Biochemist: The target is tRNA pseudouridine synthase B from Eubacteriales.

Target sequence: MNGILNMLKPPGMTSHDMVSVVRRKLGIKKVGHTGTLDPNAAGVLPICVGQATKISQFLLDSNKKYRAELTLGITTDTQDIYGDIIDERELNASEDQIIKVISTFQGELQQVPPMYSALKIGGKKLYEIAREGKEVERASRKITIHQLEILRINKNKIMMDVTCSKGTYIRTLCNDIGEALGCGGTMSFLLRTATGNFDINTAITIEDLMELEKDDIQLYPVDFPLVDLPKVLIDSFQKKAALNGNKIRLEDTSANIKLENNQTVRAYIEDVFIGIATVHQINDRDGFIKFNRLFV

Starting minibinder: MSEIEKRNRRETMKKLYKRLKTYPDYYNNSKDKIVDVEEFEDDDDDEDLKIIIRFSNGKVKEFSESDWSDLLKFFVKIMLNIK

Here is the predicted structure of the unmutated complex.
């Protein structure tokens, strides 16, 4: 059994708990998730099964969509409402000031990762250091907020939709908005509405999964996360070379669009997905594809 | 069902209850507005948590611990309808 389940993680369960449930239901040891979601958060958590675990990094690197609530006036050690309160300050900003400040957080940003995270410094995960009551200086990291939309403002609570790059901490986004407003802020709600092409509207619950017979469980195909990549068909006479991971000349391929140098593509032979490759174009007529990852 | 799985269900339902309780005043964008949300435990059995949702049209939805996935689906539907 190979493929991907689009799971809806409930709040109160860890991402690892979700993997354990799927592993137990399917009787398959090779199961992994595609990007940690905080235990108190809910939402989309794609679970890779069998050979599909090879696609996990592509999903980890994918854009995410969130619906999040920012609560102004409070800061916490975890940067969410479940942490210990560090500070409370009055909210004196108008709605117009809130809207203006939040709008400055769209685009490319530098973000200092939270102490309560799985990021490693000096061989230790940050959350391990934080549990010891310690704090370390951390380098900022580049992230992109592709889209940031305010849905509702009610007093000190702001509901937002956020589309963002990998490695974005919505908890830190909320904290930094609150500091820019001068009152502090914390994340009080988080719902992941998409990971790459996996959308909340097609996500299934644990109970949905448990009610299905093993033979009735439908999995997304391994190449589903790649549907937006150009498709390249390798000529059948190059089958042995491609399966060995050799470079394949562009003249021995066909594509549904004009390929460009350095473009990532999904490669097929006889309608079978073979892997992910990069186009290396020397000139308009000469070039090859080189496999980044084989799935055969 | 293990005691850990039962506790996870209760914790999930309590988290969903807490969020839904804020909805009538903050996020309600449906024509059948949520007007009240109650958490109730059976007097005879502390393990039977119930969530009761009352609507402006007089309809009532009730979720027991065995309905926790249905509550999660309902919650997601509400959260996706925010404007």
């Amino acid at each position: 059994m190979n493929g991907i389940l689009n799971m809806l993680k409930p709040p109160g369960m860890t991402s690892h708990d979700m993997v354990s449930v799927v592993r137990r239901k399917l009787g398959i040891k090779k199961v992994g998730h595609t990007g940690t979601l905080d235990p108190n958060a809910a939402g989309v958590l794609p679970i890779c099964v069998g050979q599909a675990t090879k696609i996990s990094q592509f999903l980890l690197d994918s854009n995410k969509k969130y619906r999040a609530e920012l609560t102004l006036g409070i800061t916490t050690d975890t940067q969410d409402i479940y942490g210990d309160i560090i500070d409370e300050r009055e909210l004196n900003a108008s709605e117009d000031q809130i809207i203006k400040v939040i709008s400055t957080f769209q685009g490319e940003l530098q973000q200092v990762p939270p102490m309560y995270s799985a990021l490693k410094i000096g061989g230790k995960k940050l959350y391990e250091i934080a549990r010891e009551g310690k704090e370390v200086e951390r380098a900022s990291r580049k992230i992109t907020i592709h889209q940031l939309e305010i849905l509702r403002i009610n007093k000190n609570k702001i509901m937002m939709d956020v589309t963002c790059s990998k490695g974005t901490y919505i908890r830190t986004l909320c904290n930094d908005i609150g500091e820019a407003l001068g009152c502090g802020g914390t994340m009080s709600f988080l719902l992941r509405t998409a990971t790459g092409n996996f959308d909340i509207n097609t996500a299934i619950t644990i109970e949905d999964l448990m009610e299905l017979e093993k033979d009735d469980i439908q999995l997304y195909p391994v190449d589903f996360p790649l549907v937006d990549l150009p498709k390249v068909l390798i000529d059948s006479f190059q089958k042995k070379a491609a399966l060995n991971g050799n470079k394949i000349r562009l003249e021995d391929t066909s594509a549904n669009i004009k390929l460009e140098n350095n473009q990532t593509v999904r490669a097929y032979i006889e309608d079978v997905f073979i892997g992910i490759a990069t186009v290396h174009q020397i000139n308009d007529r000469d070039g090859f594809i080189k496999f980044n990852r084989l799935f055969v | 069902m293990s005691e850990i799985e039962k506790r996870n269900r209760r914790e999930t339902m309590k988290k969903l209850y807490k969020r839904l309780k804020t909805y009538p005043d903050y996020y309600n964008n449906s024509k059948d507005k949520i007007v009240d949300v109650e958490e109730f435990e059976d007097d005879d059995d502390d393990e039977d948590l119930k969530i009761i949702i009352r609507f402006s049209n007089g309809k009532v939805k009730e979720f027991s611990e065995s309905d926790w996935s249905d509550l999660l689906k309902f919650f997601v539907k509400i959260m996706l309808n925010i404007k």

All structures and outcomes here are computed predictions; nothing has been measured.

Binder K73, in helix 2, rests on target T205 and forms a salt bridge with D208. Is K to L at position 73 an improvement?

Structural biologist: No, it's a large predicted step backward. Leucine still meets target T205 but cannot pair with D208, so that charge pair probably matters.

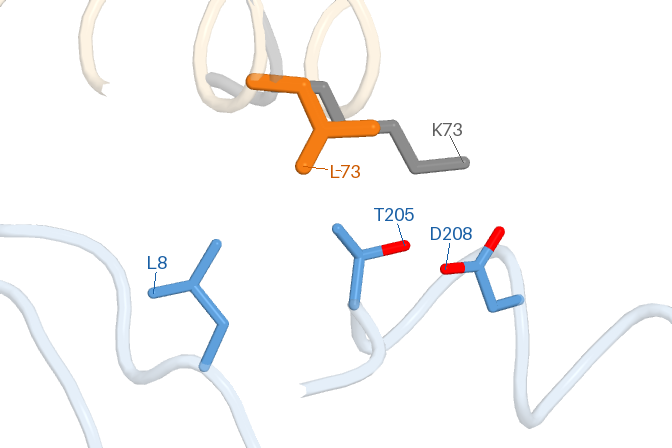
K to L at position 73, with the old side chain gray, the new one orange, and target L8, T205 and D208 blue. Each close-up shows one of several predicted models, with close polar atoms joined by dashes; only those that persist from model to model count as bonds in the text.

Biochemist: Binder R19, in helix 1, pairs with target E69 and lies against F189. How is binding affected by R to Q at position 19?

Structural biologist: Positively, in the prediction, making this the best design so far. Glutamine only grazes the target, but binder Y23 now hydrogen-bonds to target E69 and contacts M159. Removing the long arginine may let that tyrosine settle in.

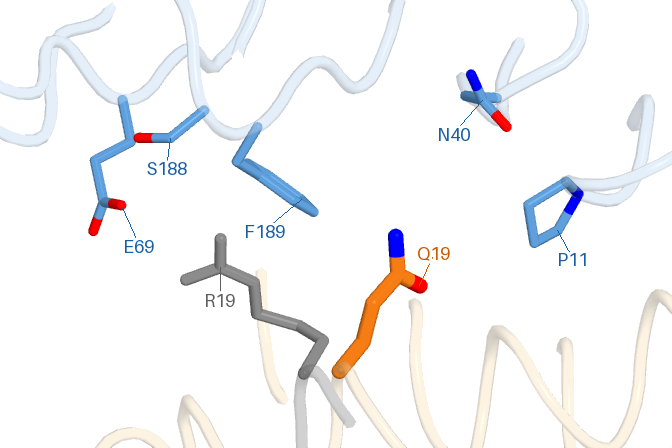
R to Q at position 19, with target P11, N40, E69 and F189.

Biochemist: Building on that, take Q to N at position 19, Y to F at 23 and L to E at 80, where helix 2 meets target L191 and I200. Would the binder hold more firmly?

Structural biologist: No, it's expected to hold far less firmly. Binder N19 touches target F189, but F23 lacks the hydroxyl that bonded to target E69, and E80 puts a charge against target I200. Either could hurt; the effects aren't separated.

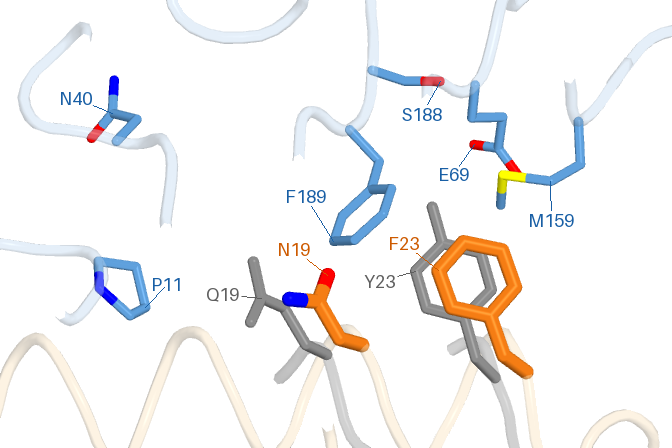
Y to F at position 23 and Q to N at 19, with target E69, M159 and F189.

Biochemist: In helix 1, E5 pairs with target R24, L16 touches target P11, and Y26 lies on target R152 and M159. How would binding shift with E to L at position 5, L to M at 16 and Y to F at 26?

Structural biologist: It's predicted to weaken sharply. Methionine keeps target P11, but the R24 salt bridge and the ring's contact with R152 disappear, and both losses may contribute.

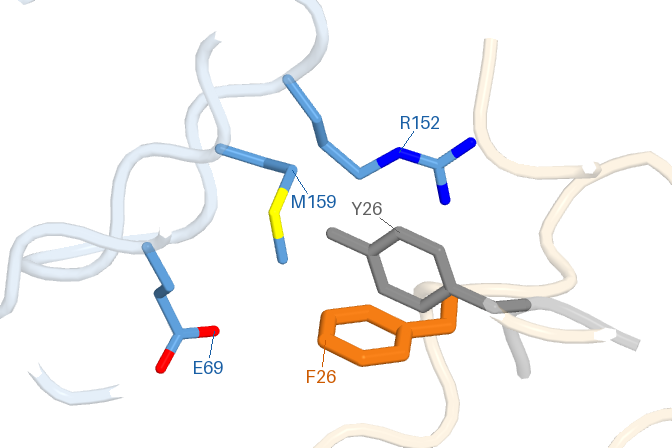
Y to F at position 26, with target E69, R152 and M159.

Biochemist: Binder N8 touches target M13, Y23 bonds to target E69, and V76 sits against target L8 and I200. Is binding better or worse with N to M at position 8, Y to H at 23 and V to D at 76?

Structural biologist: Much worse, as modelled, with no reliable placement of the binder. Aspartate against hydrophobic side chains is a plausible cause, though it isn't isolated.

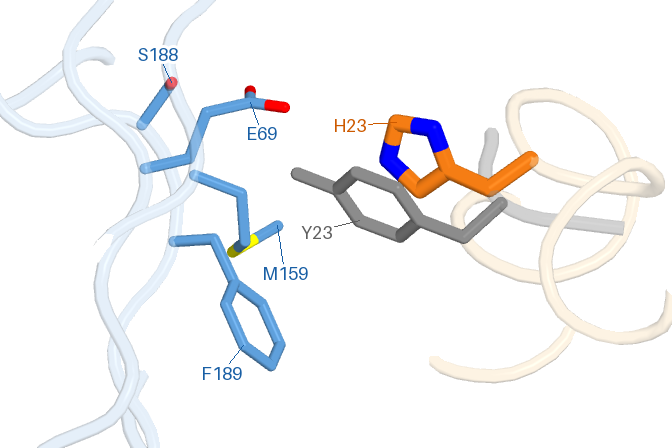
Y to H at position 23, overlaid on the earlier design's pose, with target E69, M159 and F189.

Biochemist: Binder R9 and K73 pair with target E207 and D208 respectively, and binder F75 meets target F189. Could R to K at position 9, K to N at 73 and F to L at 75 weaken the interaction?

Structural biologist: Yes, the prediction is far weaker, and the bound arrangement is uncertain. Losing the charge at 73 would fit the earlier leucine result, but the other replacements may contribute.

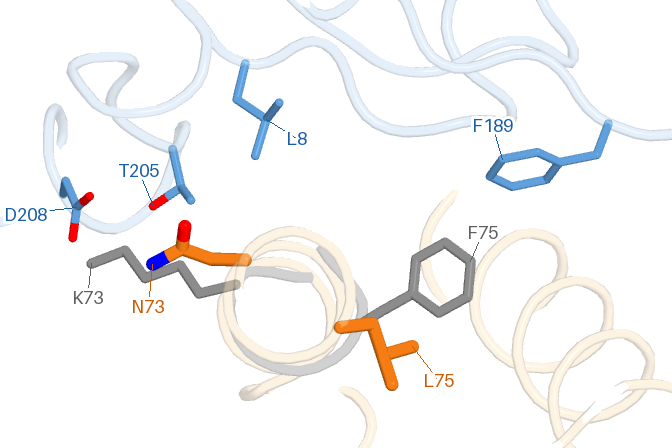
K to N at position 73 and F to L at 75, with target F189, T205 and D208.

Biochemist: Take N to L at position 8, Y to H at 26 and L to D at 80. The old residues touch target M13, the R152/M159 pair and the L191/I200 pair, respectively. Does that improve on the best design so far?

Structural biologist: No, it's a big computed setback, leaving no trustworthy contacts to read. I suspect the charge at hydrophobic position 80, without excluding the others.

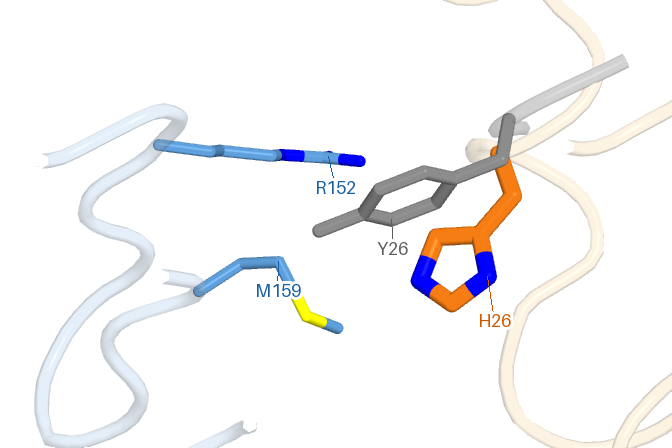
Y to H at position 26, overlaid on the earlier design's pose, with target R152 and M159.

Biochemist: Binder L72, in helix 2, nestles against target L8 and P10. How does L to Q at position 72 affect binding?

Structural biologist: Very negatively, by prediction; the binder no longer finds a convincing position. A polar amide probably suits that nonpolar patch poorly.

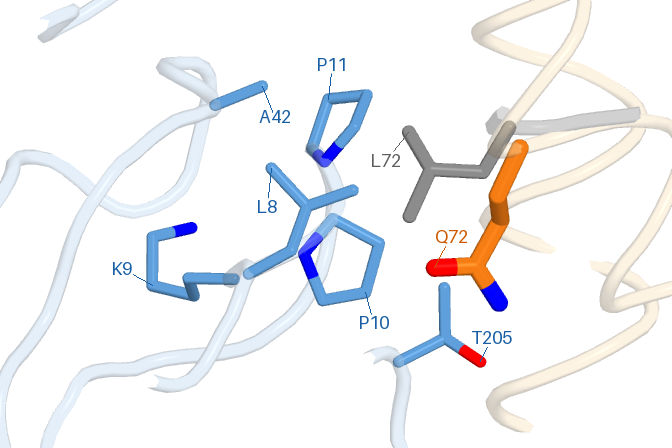
L to Q at position 72, with target L8, P10 and A42.

Biochemist: Binder R9 pairs with target E207, Q19 skims target P11, N40 and F189, and V76 meets target L8 and I200. Would R to L at position 9, Q to G at 19 and V to I at 76 give a firmer hold?

Structural biologist: No, the modelled hold is about the same, so these aren't kept. Positions 9 and 19 make no lasting contact, while isoleucine meets target L191 and I200. This suggests the arginine and glutamine are dispensable, and that 76 accepts another branched hydrophobic residue.

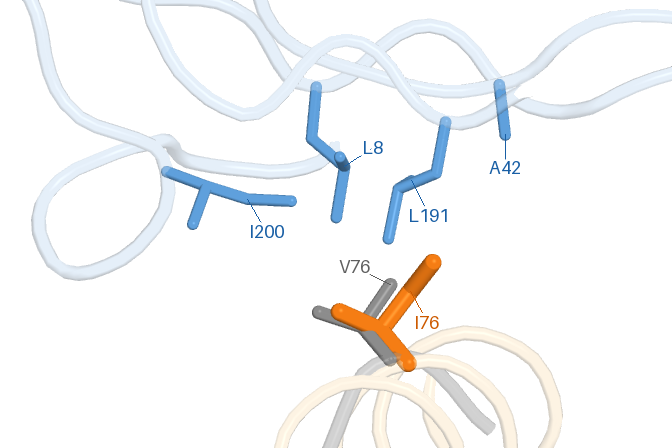
V to I at position 76, with target L8, L191 and I200.

Biochemist: How would binding shift with just L to K at position 80, where leucine covers target L191 and I200?

Structural biologist: It's expected to weaken greatly. Lysine keeps target I200 and hydrogen-bonds to N201 and, through its backbone, R67, but leaves L191. Binder R9 also loses its salt bridge. The polar bonds apparently can't replace hydrophobic packing, which fits both designs with acids here.

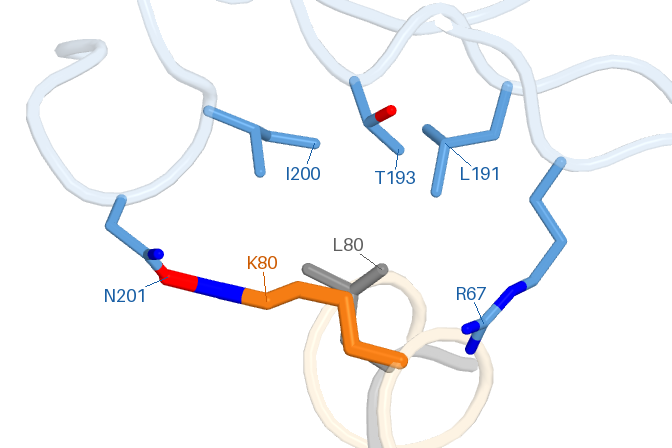
L to K at position 80, with target R67, L191, I200 and N201.

Biochemist: Binder I82, in the terminal loop, just brushes target N201. If I order I to G at position 82, should I expect better or worse binding?

Structural biologist: Neither; the prediction is about level, and isoleucine stays. Glycine only skims target R67, so this side chain seems to add little in this design.

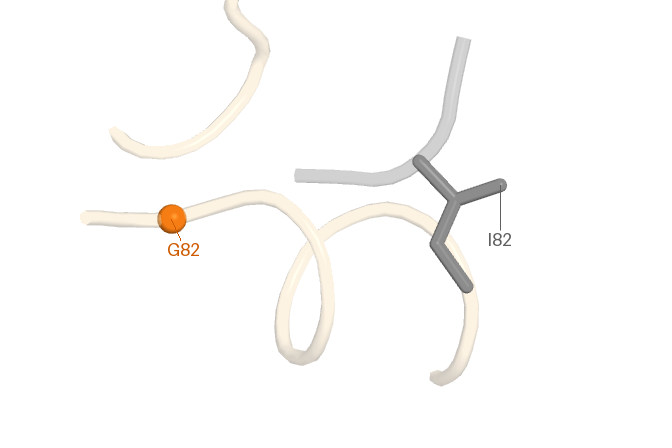
I to G at position 82, with the old binder overlaid on the new pose and no target residue near enough to draw.

Biochemist: In helix 1, N8 touches target M13, R9 pairs with target E207, and D25 grazes target R152. Could N to L at position 8, R to Y at 9 and D to H at 25 weaken the interaction?

Structural biologist: Unlikely; they're predicted to strengthen it, and all three carry forward. Leucine lies across target M13 and D17, tyrosine brushes V21 and I206, and histidine has no stable contact. Binder W68 trades target M13 for T205 and E207. Better packing may explain the gain, but no single replacement can take the credit.

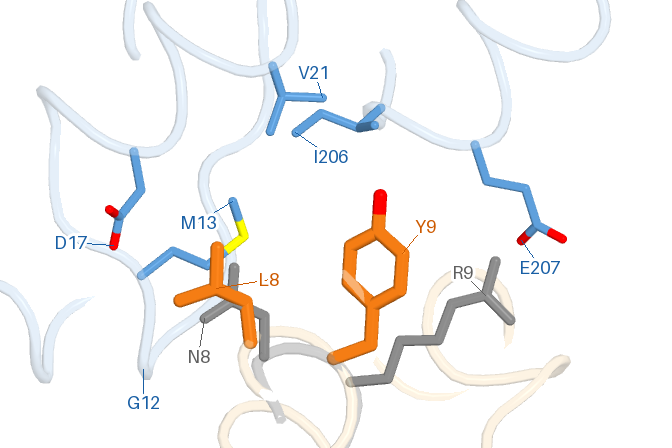
N to L at position 8 and R to Y at 9, with target M13, D17, V21, I206 and E207.

Biochemist: Binder E11 rests on target G12. Is E to R at position 11 an improvement over the best design so far?

Structural biologist: No, it's computed to be on par, so glutamate stays. Arginine adds a hydrogen bond to target G12's backbone and a salt bridge with D17. The contacts don't explain the lack of gain.

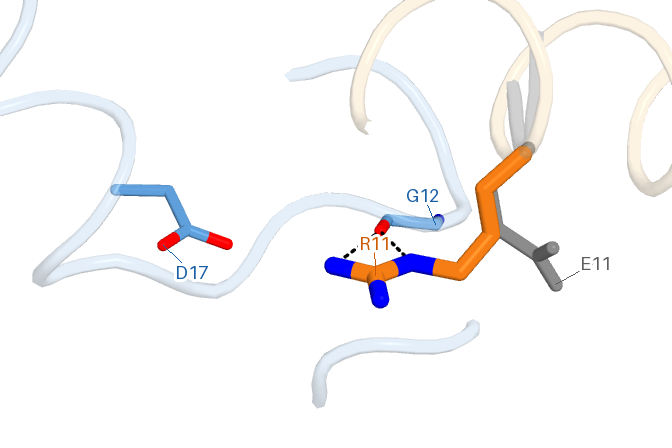
E to R at position 11, with target G12 and D17.

Biochemist: Binder L72 meets target L8 and P10, K73 pairs with target D208, and I82 now lies on target R152 and M159. How is binding affected by L to I at position 72, K to Q at 73 and I to M at 82?

Structural biologist: Very negatively in the prediction, which settles on no dependable complex. The missing lysine charge is again a suspect, though the altered shapes at 72 and 82 could matter.

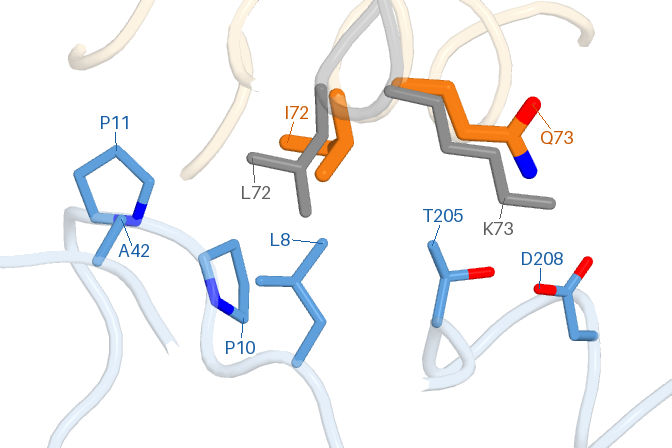
L to I at position 72 and K to Q at 73, with target L8, P10, T205 and D208.

Biochemist: Binder L16 touches target P11, Y26 covers target R152 and M159, and S69 hydrogen-bonds to target T205 and E207. Would L to K at position 16, Y to S at 26 and S to D at 69 hold the target more firmly?

Structural biologist: No, far less firmly as modelled, and the binder shifts. Lysine reaches target F189 and N40, but binder S26 loses contact, and D69 sits near target E207 and D208. Charge repulsion and lost aromatic packing are both plausible causes.

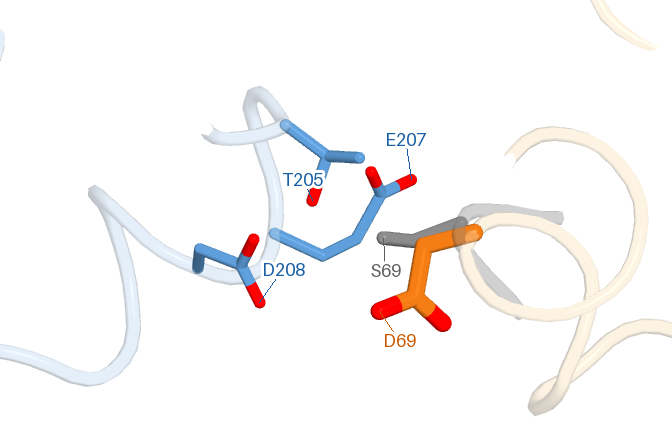
S to D at position 69, with target T205, E207 and D208.

Biochemist: Which design comes out best overall?

Structural biologist: The one combining R to Q at position 19, N to L at 8, R to Y at 9 and D to H at 25. It's predicted to bind far better than the start, with a confidently modelled interface.

Final sequence: MSEIEKRLYRETMKKLYKQLKTYPHYYNNSKDKIVDVEEFEDDDDDEDLKIIIRFSNGKVKEFSESDWSDLLKFFVKIMLNIK

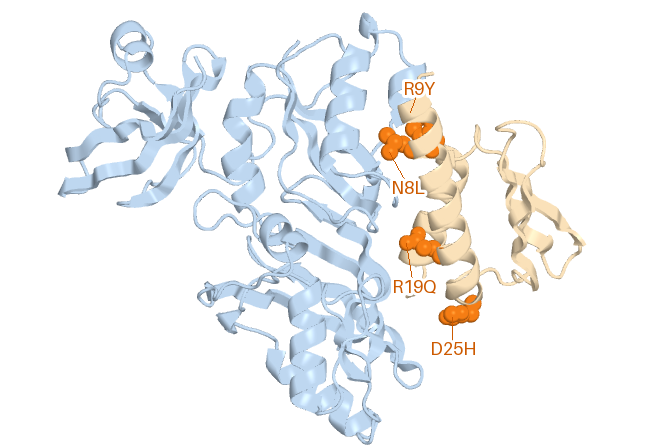
The final complex, with the target pale blue, the binder pale orange, and side chains that differ from the start as orange spheres.

Biochemist: What does this target want from a binder?

Structural biologist: The predictions favor a hydrophobic face on helix 2, with L72 against target L8 and P10 and L80 against target I200, flanked by a positive K73 for target D208. Single replacements support those three. Grouped replacements suggest valine or isoleucine at 76, a small hydrogen-bonding residue at 69, and tyrosines at 23 and 26 facing target E69, R152 and M159. Glutamine is favored over arginine at 19, and binder L8, Y9 and H25 are favored as a set.

They argue against a polar residue at 72, a charge at 80 or losing the charge at 73, and, less certainly, against acids at 69 and 76.